Side-chain swaps in an antibody Fv against a DUF4115 domain-containing protein

The target, a DUF4115 domain-containing protein from Verrucomicrobiota (possibly one domain of it): MALNRKLSPILRGRPIVKYEARPGQLSITFADGSCLVVRLAGEAPPFSGTGTVEKVLEAGDRFSLVLESGSRLELTLAEPGASVSLRDGRGQVEYLG

The starting binder, numbered sequentially along each of VH and VL: VH: QVQLVQSGAEVKKPGASVKVSCKASGYTFDVYMINWVRQAPRQGLEWMGMIILNFDAIRYAQKFKDRVTMTRDTSTSTVYMELSSLRSEDTAVYYCARWEFGGGGPRLAYWGQGTLVTVSS VL: DIVMTQTPLSLSVTPGQPASISCRSSESLRAYKSYDLFYWYLHKPGQPPQLLIYLVDNRFSGVPDRFSGSGSGTDFTLKISRVEAEDVGVYYCMQFKKLLSTFGGGTKVEIK

Co-folded model of the target and the binder:
Amino acid sequence: MALNRKLSPILRGRPIVKYEARPGQLSITFADGSCLVVRLAGEAPPFSGTGTVEKVLEAGDRFSLVLESGSRLELTLAEPGASVSLRDGRGQVEYLG
Amino acid sequence: QVQLVQSGAEVKKPGASVKVSCKASGYTFDVYMINWVRQAPRQGLEWMGMIILNFDAIRYAQKFKDRVTMTRDTSTSTVYMELSSLRSEDTAVYYCARWEFGGGGPRLAYWGQGTLVTVSS
Amino acid sequence: DIVMTQTPLSLSVTPGQPASISCRSSESLRAYKSYDLFYWYLHKPGQPPQLLIYLVDNRFSGVPDRFSGSGSGTDFTLKISRVEAEDVGVYYCMQFKKLLSTFGGGTKVEIK
């Protein structure tokens, strides 16, 4: 898997404070109120701990959110390049991909 | 509507512990962060720490980390703050407050009514 | 810990006149790439603190438009364009960087 060079520096250091899974979609809220929304081809994996984002890795439809602990949140994107959005706490877009 | 209701006033002796409760209503309990803030007489507001309810994860202010414990009971939608080894300078009003997200960004907007803790010999 | 320094410690203001309160943080409050995690509160005896301004310059619901916030990084200001009797109390700045919060020392506002 390869480093997402745009999203990684944006997310690095943001602590996860909310995790909401629903059919075809995962929403992750960070401590600054920003929200990452991921459209999924499958189910969101279980996630029961907080963590701080270190980096993002991608390969095709595979999306890996790597935490500073070394833990990984492994996701399968609905459409590569068209499944991920990040909005700040005011709703302004910070990333699309 | 969001409400945070705290337990009643307490009188304690030095060296004892106090456990203040904060019961949430009006929203899903597990999706927010609850903070504890106090104000001693003639002093300003002082942040003590918080609990991230989605993960049962905790952050303590450095000043209190050795004496404070924050816990939750999801079945009663209640968070607790316990302060041990009480001293007279711990006499204060203790508040719980909720961080919220959305509607223009994160903010600490909803506060409990406060709980007076008096530490006297 | 991030130290929040407020000036002045107290203000005595003629009704209808402006007031200005400054707060300086010991380090930048810019969180990640978003905004400064900086807030203003009013605390009256016998009541919980009331949020006035969040994220530097956004008035909270129900807060009169005579209150305004400004600043960035380490220097922030709260202005009250015309002080009214209901504005009496102690004003606090607060920051919330890295899931750790601190308050300023407070500024007491009185009517003279």

All structures and binding outcomes here are computed predictions, and none comes from an experiment.

1. Does VH P106N + VL L55I make this binder stickier to the target? In the starting design, the first parent, VH P106 rests against target D32 and G33, and the backbone of VL L55 hydrogen-bonds to target R90. Result: No, it is predicted to be less sticky, and the parent stays. No reliable bound arrangement emerges, so contacts cannot explain the loss, and neither swap can be singled out.

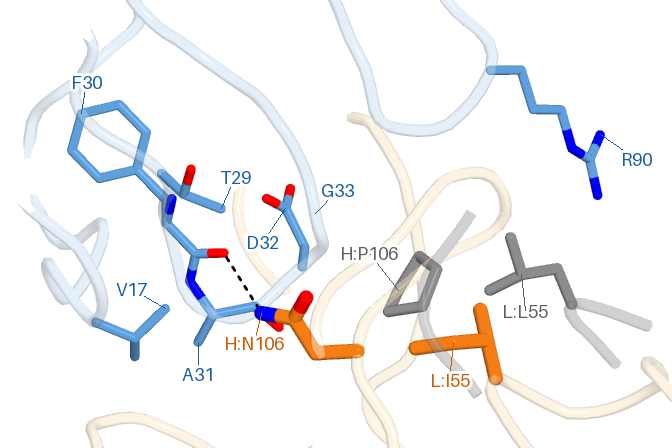
VH P106N + VL L55I near target D32, G33 and R90, with old side chains gray, new ones orange and target residues blue. Only one of the repeated predictions is pictured each time, with dashes for its possible hydrogen bonds; the text follows the consensus of the predictions, so the two can differ.

2. True or false: VH N54Q strengthens binding? The asparagine touches target K18 and hydrogen-bonds to the backbone of target Y19. Result: True, predicted binding improves, and this design becomes the parent. Glutamine keeps the hydrogen bond and lies against Y19 instead of K18, while VL Y32 gains a bond to the backbone of target G13. The extra methylene may let the amide reach its partner more comfortably.

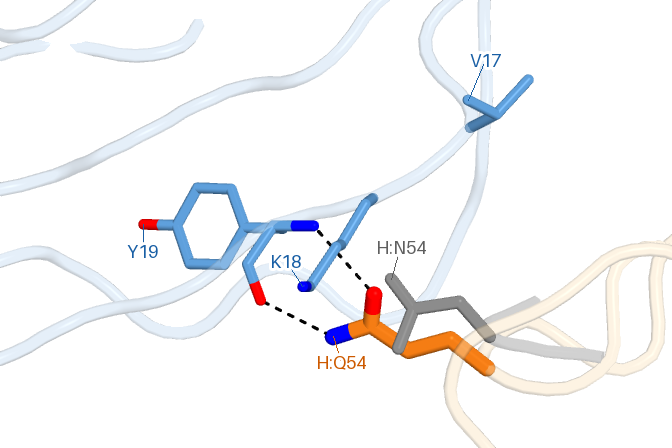
VH N54Q beside target V17, K18 and Y19.

3. Would you call VH V31D + VH F101I a gain or a loss for binding? In the parent, VH V31 makes no lasting contact, and VH F101 touches target A31 and G33. Result: A large predicted gain, and both swaps join VH N54Q in the new parent. The aspartate forms a salt bridge with target K18, and the isoleucine sits against target T29 and G33. Elsewhere, VH Y32 meets target T29, VL A31 meets target D32, and VL Y32 trades target G13 and R14 for I10. Charge pairing, a better-fitting hydrophobic side chain or both may help, but this design cannot separate them.

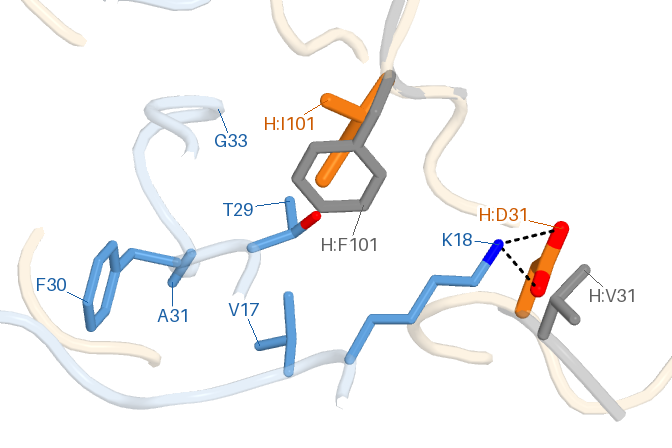
VH V31D + VH F101I with target K18, T29, A31 and G33.

4. Would VH F55I be a step backward? This CDR-H2 phenylalanine nestles among target I16, V17, K18, Y19, F47, G49 and T50. Result: Yes, predicted binding worsens sharply, and the swap is dropped. The complex cannot be modelled with confidence. Plausibly, a short branched side chain cannot cover the broad patch that the flat ring spans.

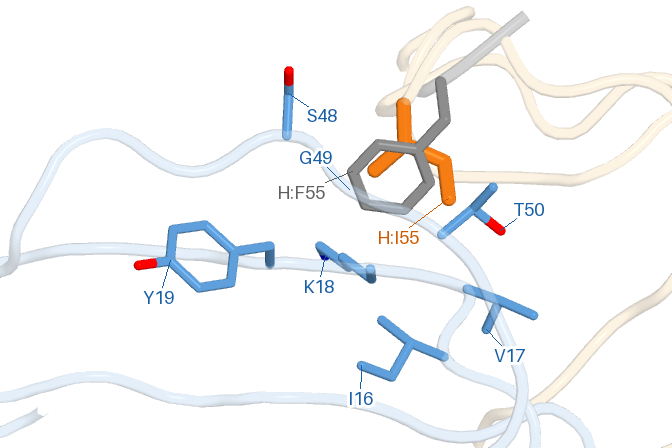
VH F55I among target I16, V17, Y19, G49 and T50.

5. Does VL S34A + VL N58K make the binder stickier? VL S34 hydrogen-bonds to target D88 and E94, while VL N58 only grazes target R90. Result: No, it is modelled as less sticky, so the parent stands. Alanine has no hydroxyl to offer the two carboxylates, and lysine brings a positive charge close to that of R90. Either change could account for the loss.

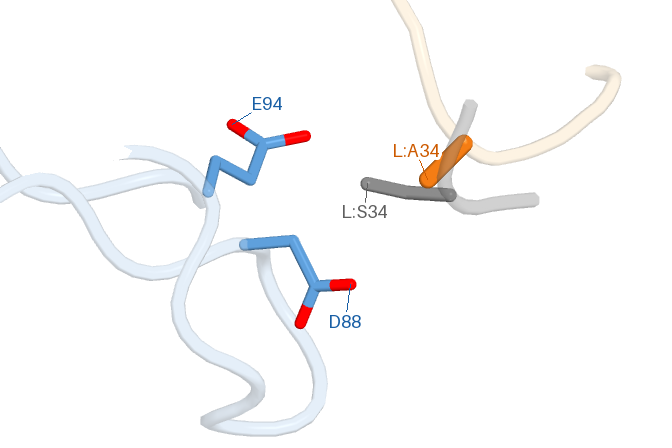
VL S34A beside target D88 and E94.

6. True or false: VL L55W strengthens binding? In the parent, this CDR-L2 leucine just brushes target R90. Result: False; computed binding gets weaker, and leucine stays. Tryptophan lies against target G89 and R90, but VH Y32 loses target T29, VL A31 loses target D32, and VL Y32 leaves target I10. The large ring may gain local contact by shifting the rest of the interface.

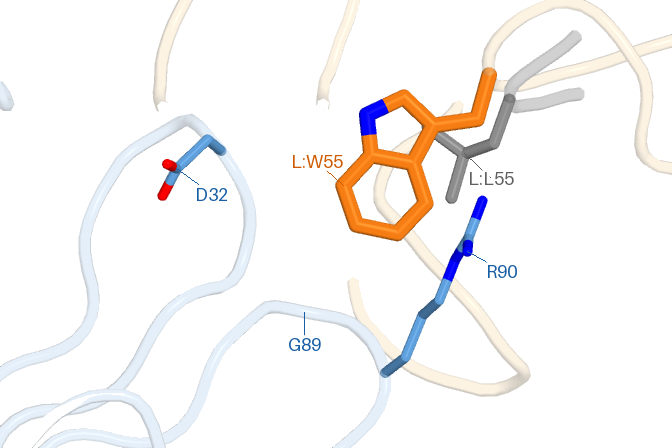
VL L55W near target D32, G89 and R90.

7. Is VH P106Y a gain or a loss, in your view? This CDR-H3 proline leans on target loop residues D32 and G33. Result: A large predicted loss, so proline stays. Tyrosine keeps those contacts and hydrogen-bonds to the backbone of target A31, and VL D57 gains a salt bridge with target R90. However, VH Y32 leaves target K18 and T29, and the VH D31 salt bridge breaks. The compact, rigid proline may hold a loop shape that seats the whole binder better.

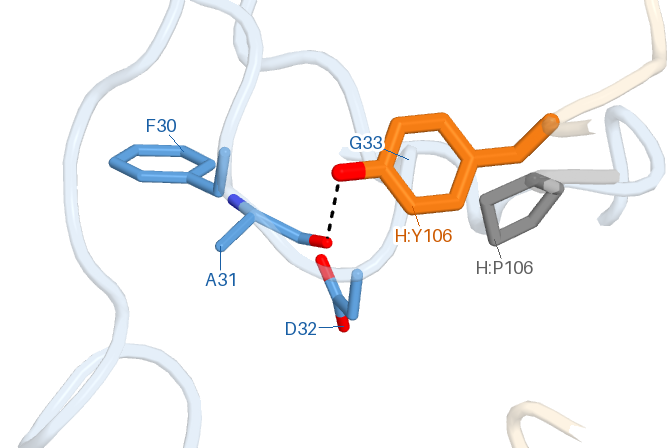
VH P106Y with target F30, A31, D32 and G33.

8. Would VH D31F + VL S34Y set the binder back? VH D31 pairs with target K18, and VL S34 hydrogen-bonds to target D88 and E94. Result: Yes, modelled binding is far weaker, and neither swap is kept. Phenylalanine still touches K18 and tyrosine touches E94, but the salt bridge and hydrogen bonds are gone. A bulky ring may fit poorly at either charged site, though the share of each is unknown.

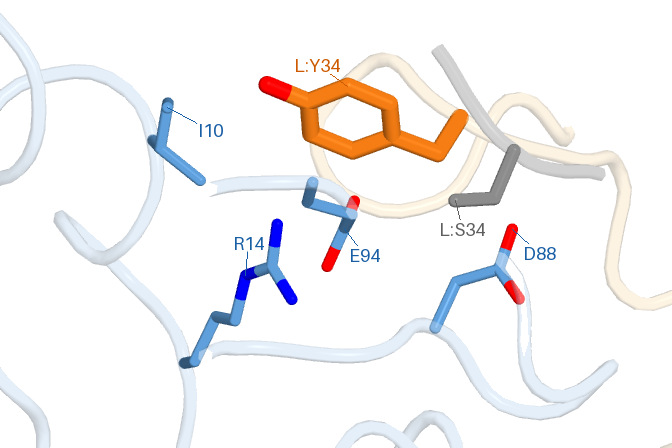
VL S34Y with target I10, R14, D88 and E94.

9. Does VH A57Y + VL L37Y make the binder stickier? VH A57 touches target T50, and VL L37 touches target D32. Result: No, it is predicted to be much less sticky, and the parent remains. Each tyrosine keeps the old partner, yet VL S34 loses its bond to target D88 and VL A31 parts from target D32. Added bulk at one or both positions may nudge CDR-L1 out of place.

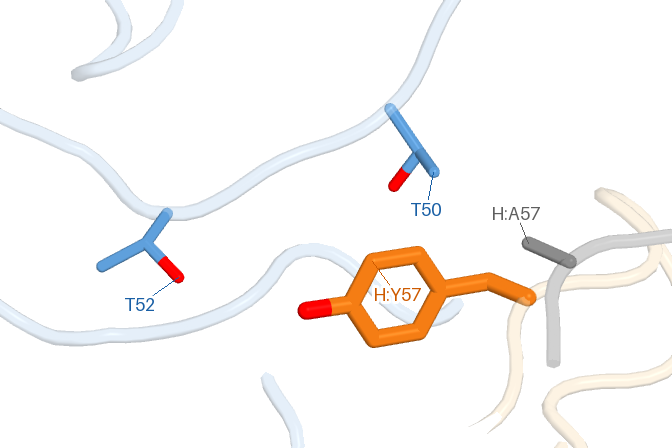
VH A57Y beside target T50 and T52.

10. True or false: VH F55R + VH G102I strengthens binding? VH F55 covers the patch around target V17, Y19 and F47, while VH G102 scarcely reaches target G89. Result: False; predicted binding gets far weaker, and both swaps are discarded. Arginine hydrogen-bonds to the backbone of target F47 and G49 but gives up I16, V17 and K18. Isoleucine finds no stable partner. Lost hydrophobic contact, lost glycine flexibility or both could be responsible.

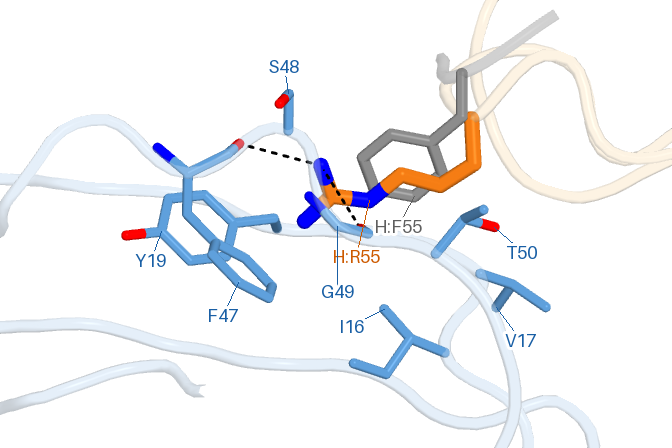
VH F55R among target V17, Y19, F47, G49 and T50.

11. Would you judge VH I101M + VL L99K a gain or a loss? VH I101 sits against target T29 and G33, and VL L99 against target P15 and A31. Result: A large computed loss, leaving the parent in place. Methionine trades T29 for target G89, and lysine abandons P15 and A31 for a salt bridge with target E68. The new contacts seem a poor exchange for the close nonpolar fit of the old pair.

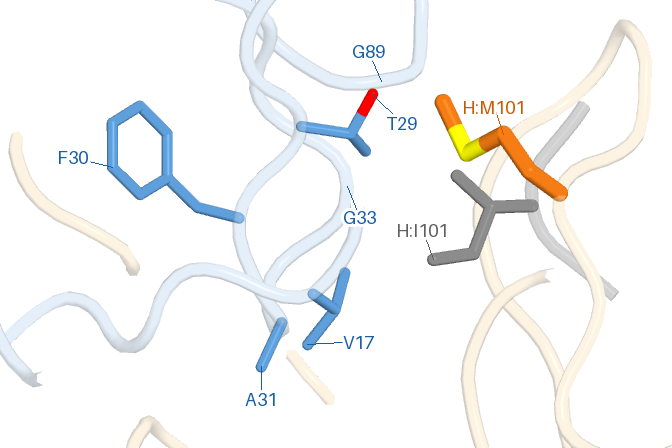
VH I101M with target T29, G33 and G89.

12. Would VH I101Y be a step backward? Here the isoleucine touching target T29 and G33 is changed alone. Result: Yes, expected binding worsens greatly, so isoleucine stays. Tyrosine contacts target V17 and G33 but misses T29, and VH Y32 loses target K18 and T29. The site seems to suit a compact aliphatic side chain better than a ring.

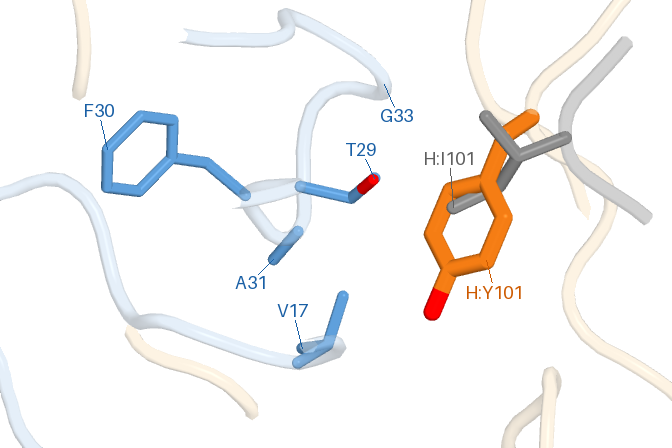
VH I101Y with target V17, T29, A31 and G33.

13. Does VL L55Q make the binder stickier? The leucine has only glancing contact with target R90. Result: No, it is modelled as less sticky, and the swap is set aside. Glutamine merely skims target D32 and R90, while VL S34 exchanges its bond to target D88 for one to D32, and VH Y32 loses target T29. The direct contacts explain little; leucine may help position neighboring loops.

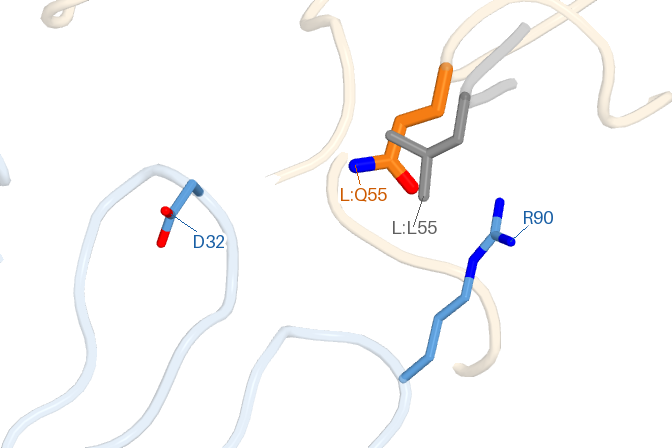
VL L55Q near target D32 and R90.

14. True or false: VH D31V + VL F38L strengthens binding? VH D31 forms the salt bridge with target K18, and VL F38 has no regular contact with the target. Result: False; predicted binding is essentially unchanged, and the parent is kept. Valine touches K18 without pairing charges, leucine likewise stays off the target, and VH W99 gains contact with target A31. Unless VL F38L compensates, the salt bridge adds little, which hints that VH F101I mattered more in design 3.

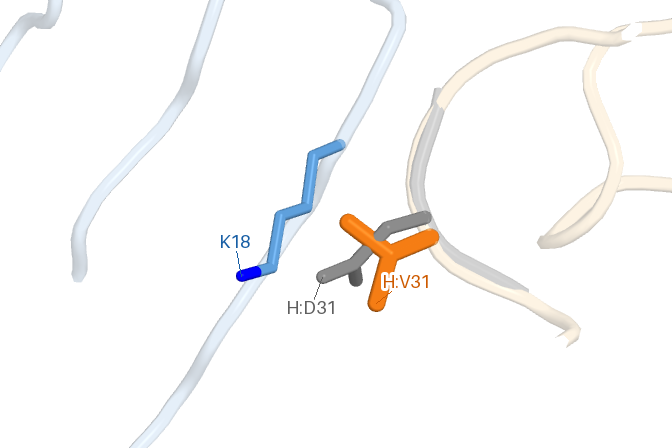
VH D31V beside target K18.

15. Is VH F55Y a gain or a loss, in your view? The phenylalanine spans target I16 through Y19, along with F47, G49 and T50. Result: A large predicted loss, so phenylalanine stays. Tyrosine keeps much of the patch and hydrogen-bonds to the backbone of Y19, but loses K18 and G49, while VL Y35 loses close contact with target G89. Making room for the hydroxyl may displace the ring.

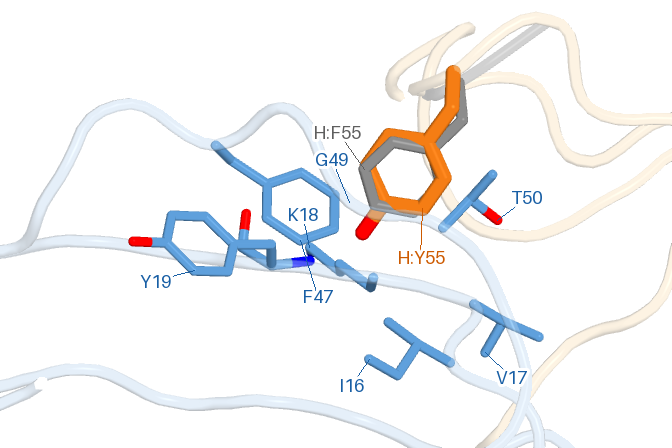
VH F55Y among target I16, V17, Y19, F47 and T50.

The best overall is design 3, carrying VH V31D + VH N54Q + VH F101I and predicted to bind far better than the start, with a confidently modelled interface: VH: QVQLVQSGAEVKKPGASVKVSCKASGYTFDDYMINWVRQAPRQGLEWMGMIILQFDAIRYAQKFKDRVTMTRDTSTSTVYMELSSLRSEDTAVYYCARWEIGGGGPRLAYWGQGTLVTVSS VL: DIVMTQTPLSLSVTPGQPASISCRSSESLRAYKSYDLFYWYLHKPGQPPQLLIYLVDNRFSGVPDRFSGSGSGTDFTLKISRVEAEDVGVYYCMQFKKLLSTFGGGTKVEIK

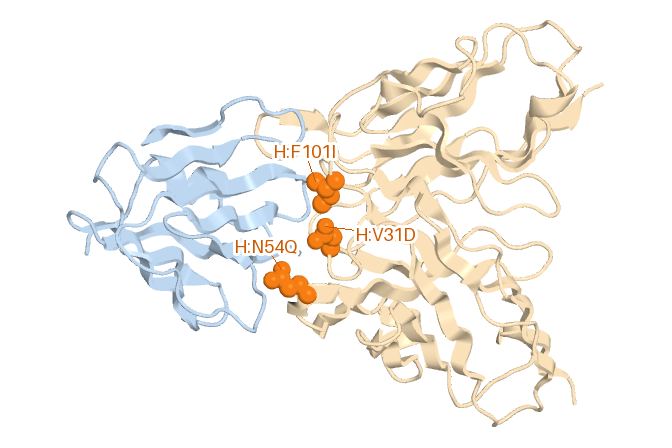
The final complex, with the target pale blue, the binder pale orange and the side chains of VH V31D + VH N54Q + VH F101I as orange spheres.

What does this target want from a binder? The predictions favor phenylalanine at VH 55, covering the patch around target V17, Y19 and F47, and glutamine at VH 54, reaching the backbone of target Y19. In CDR-H3 they favor isoleucine at VH 101 against target T29 and G33, and proline at VH 106 against target D32 and G33. Leucine is preferred at VL 55 despite its slight contact. Aspartate at VH 31 pairs with target K18, though valine may serve as well.

With less certainty, because these positions change only in paired swaps, the predictions favor a small hydroxyl-bearing side chain at VL 34 for target D88 and E94, and a nonpolar one at VL 99 for target P15 and A31. They disfavor new aromatic bulk at the positions tried, and possibly positive charge near target R90. A new hydrogen bond or salt bridge is not expected to help when it costs the existing fit.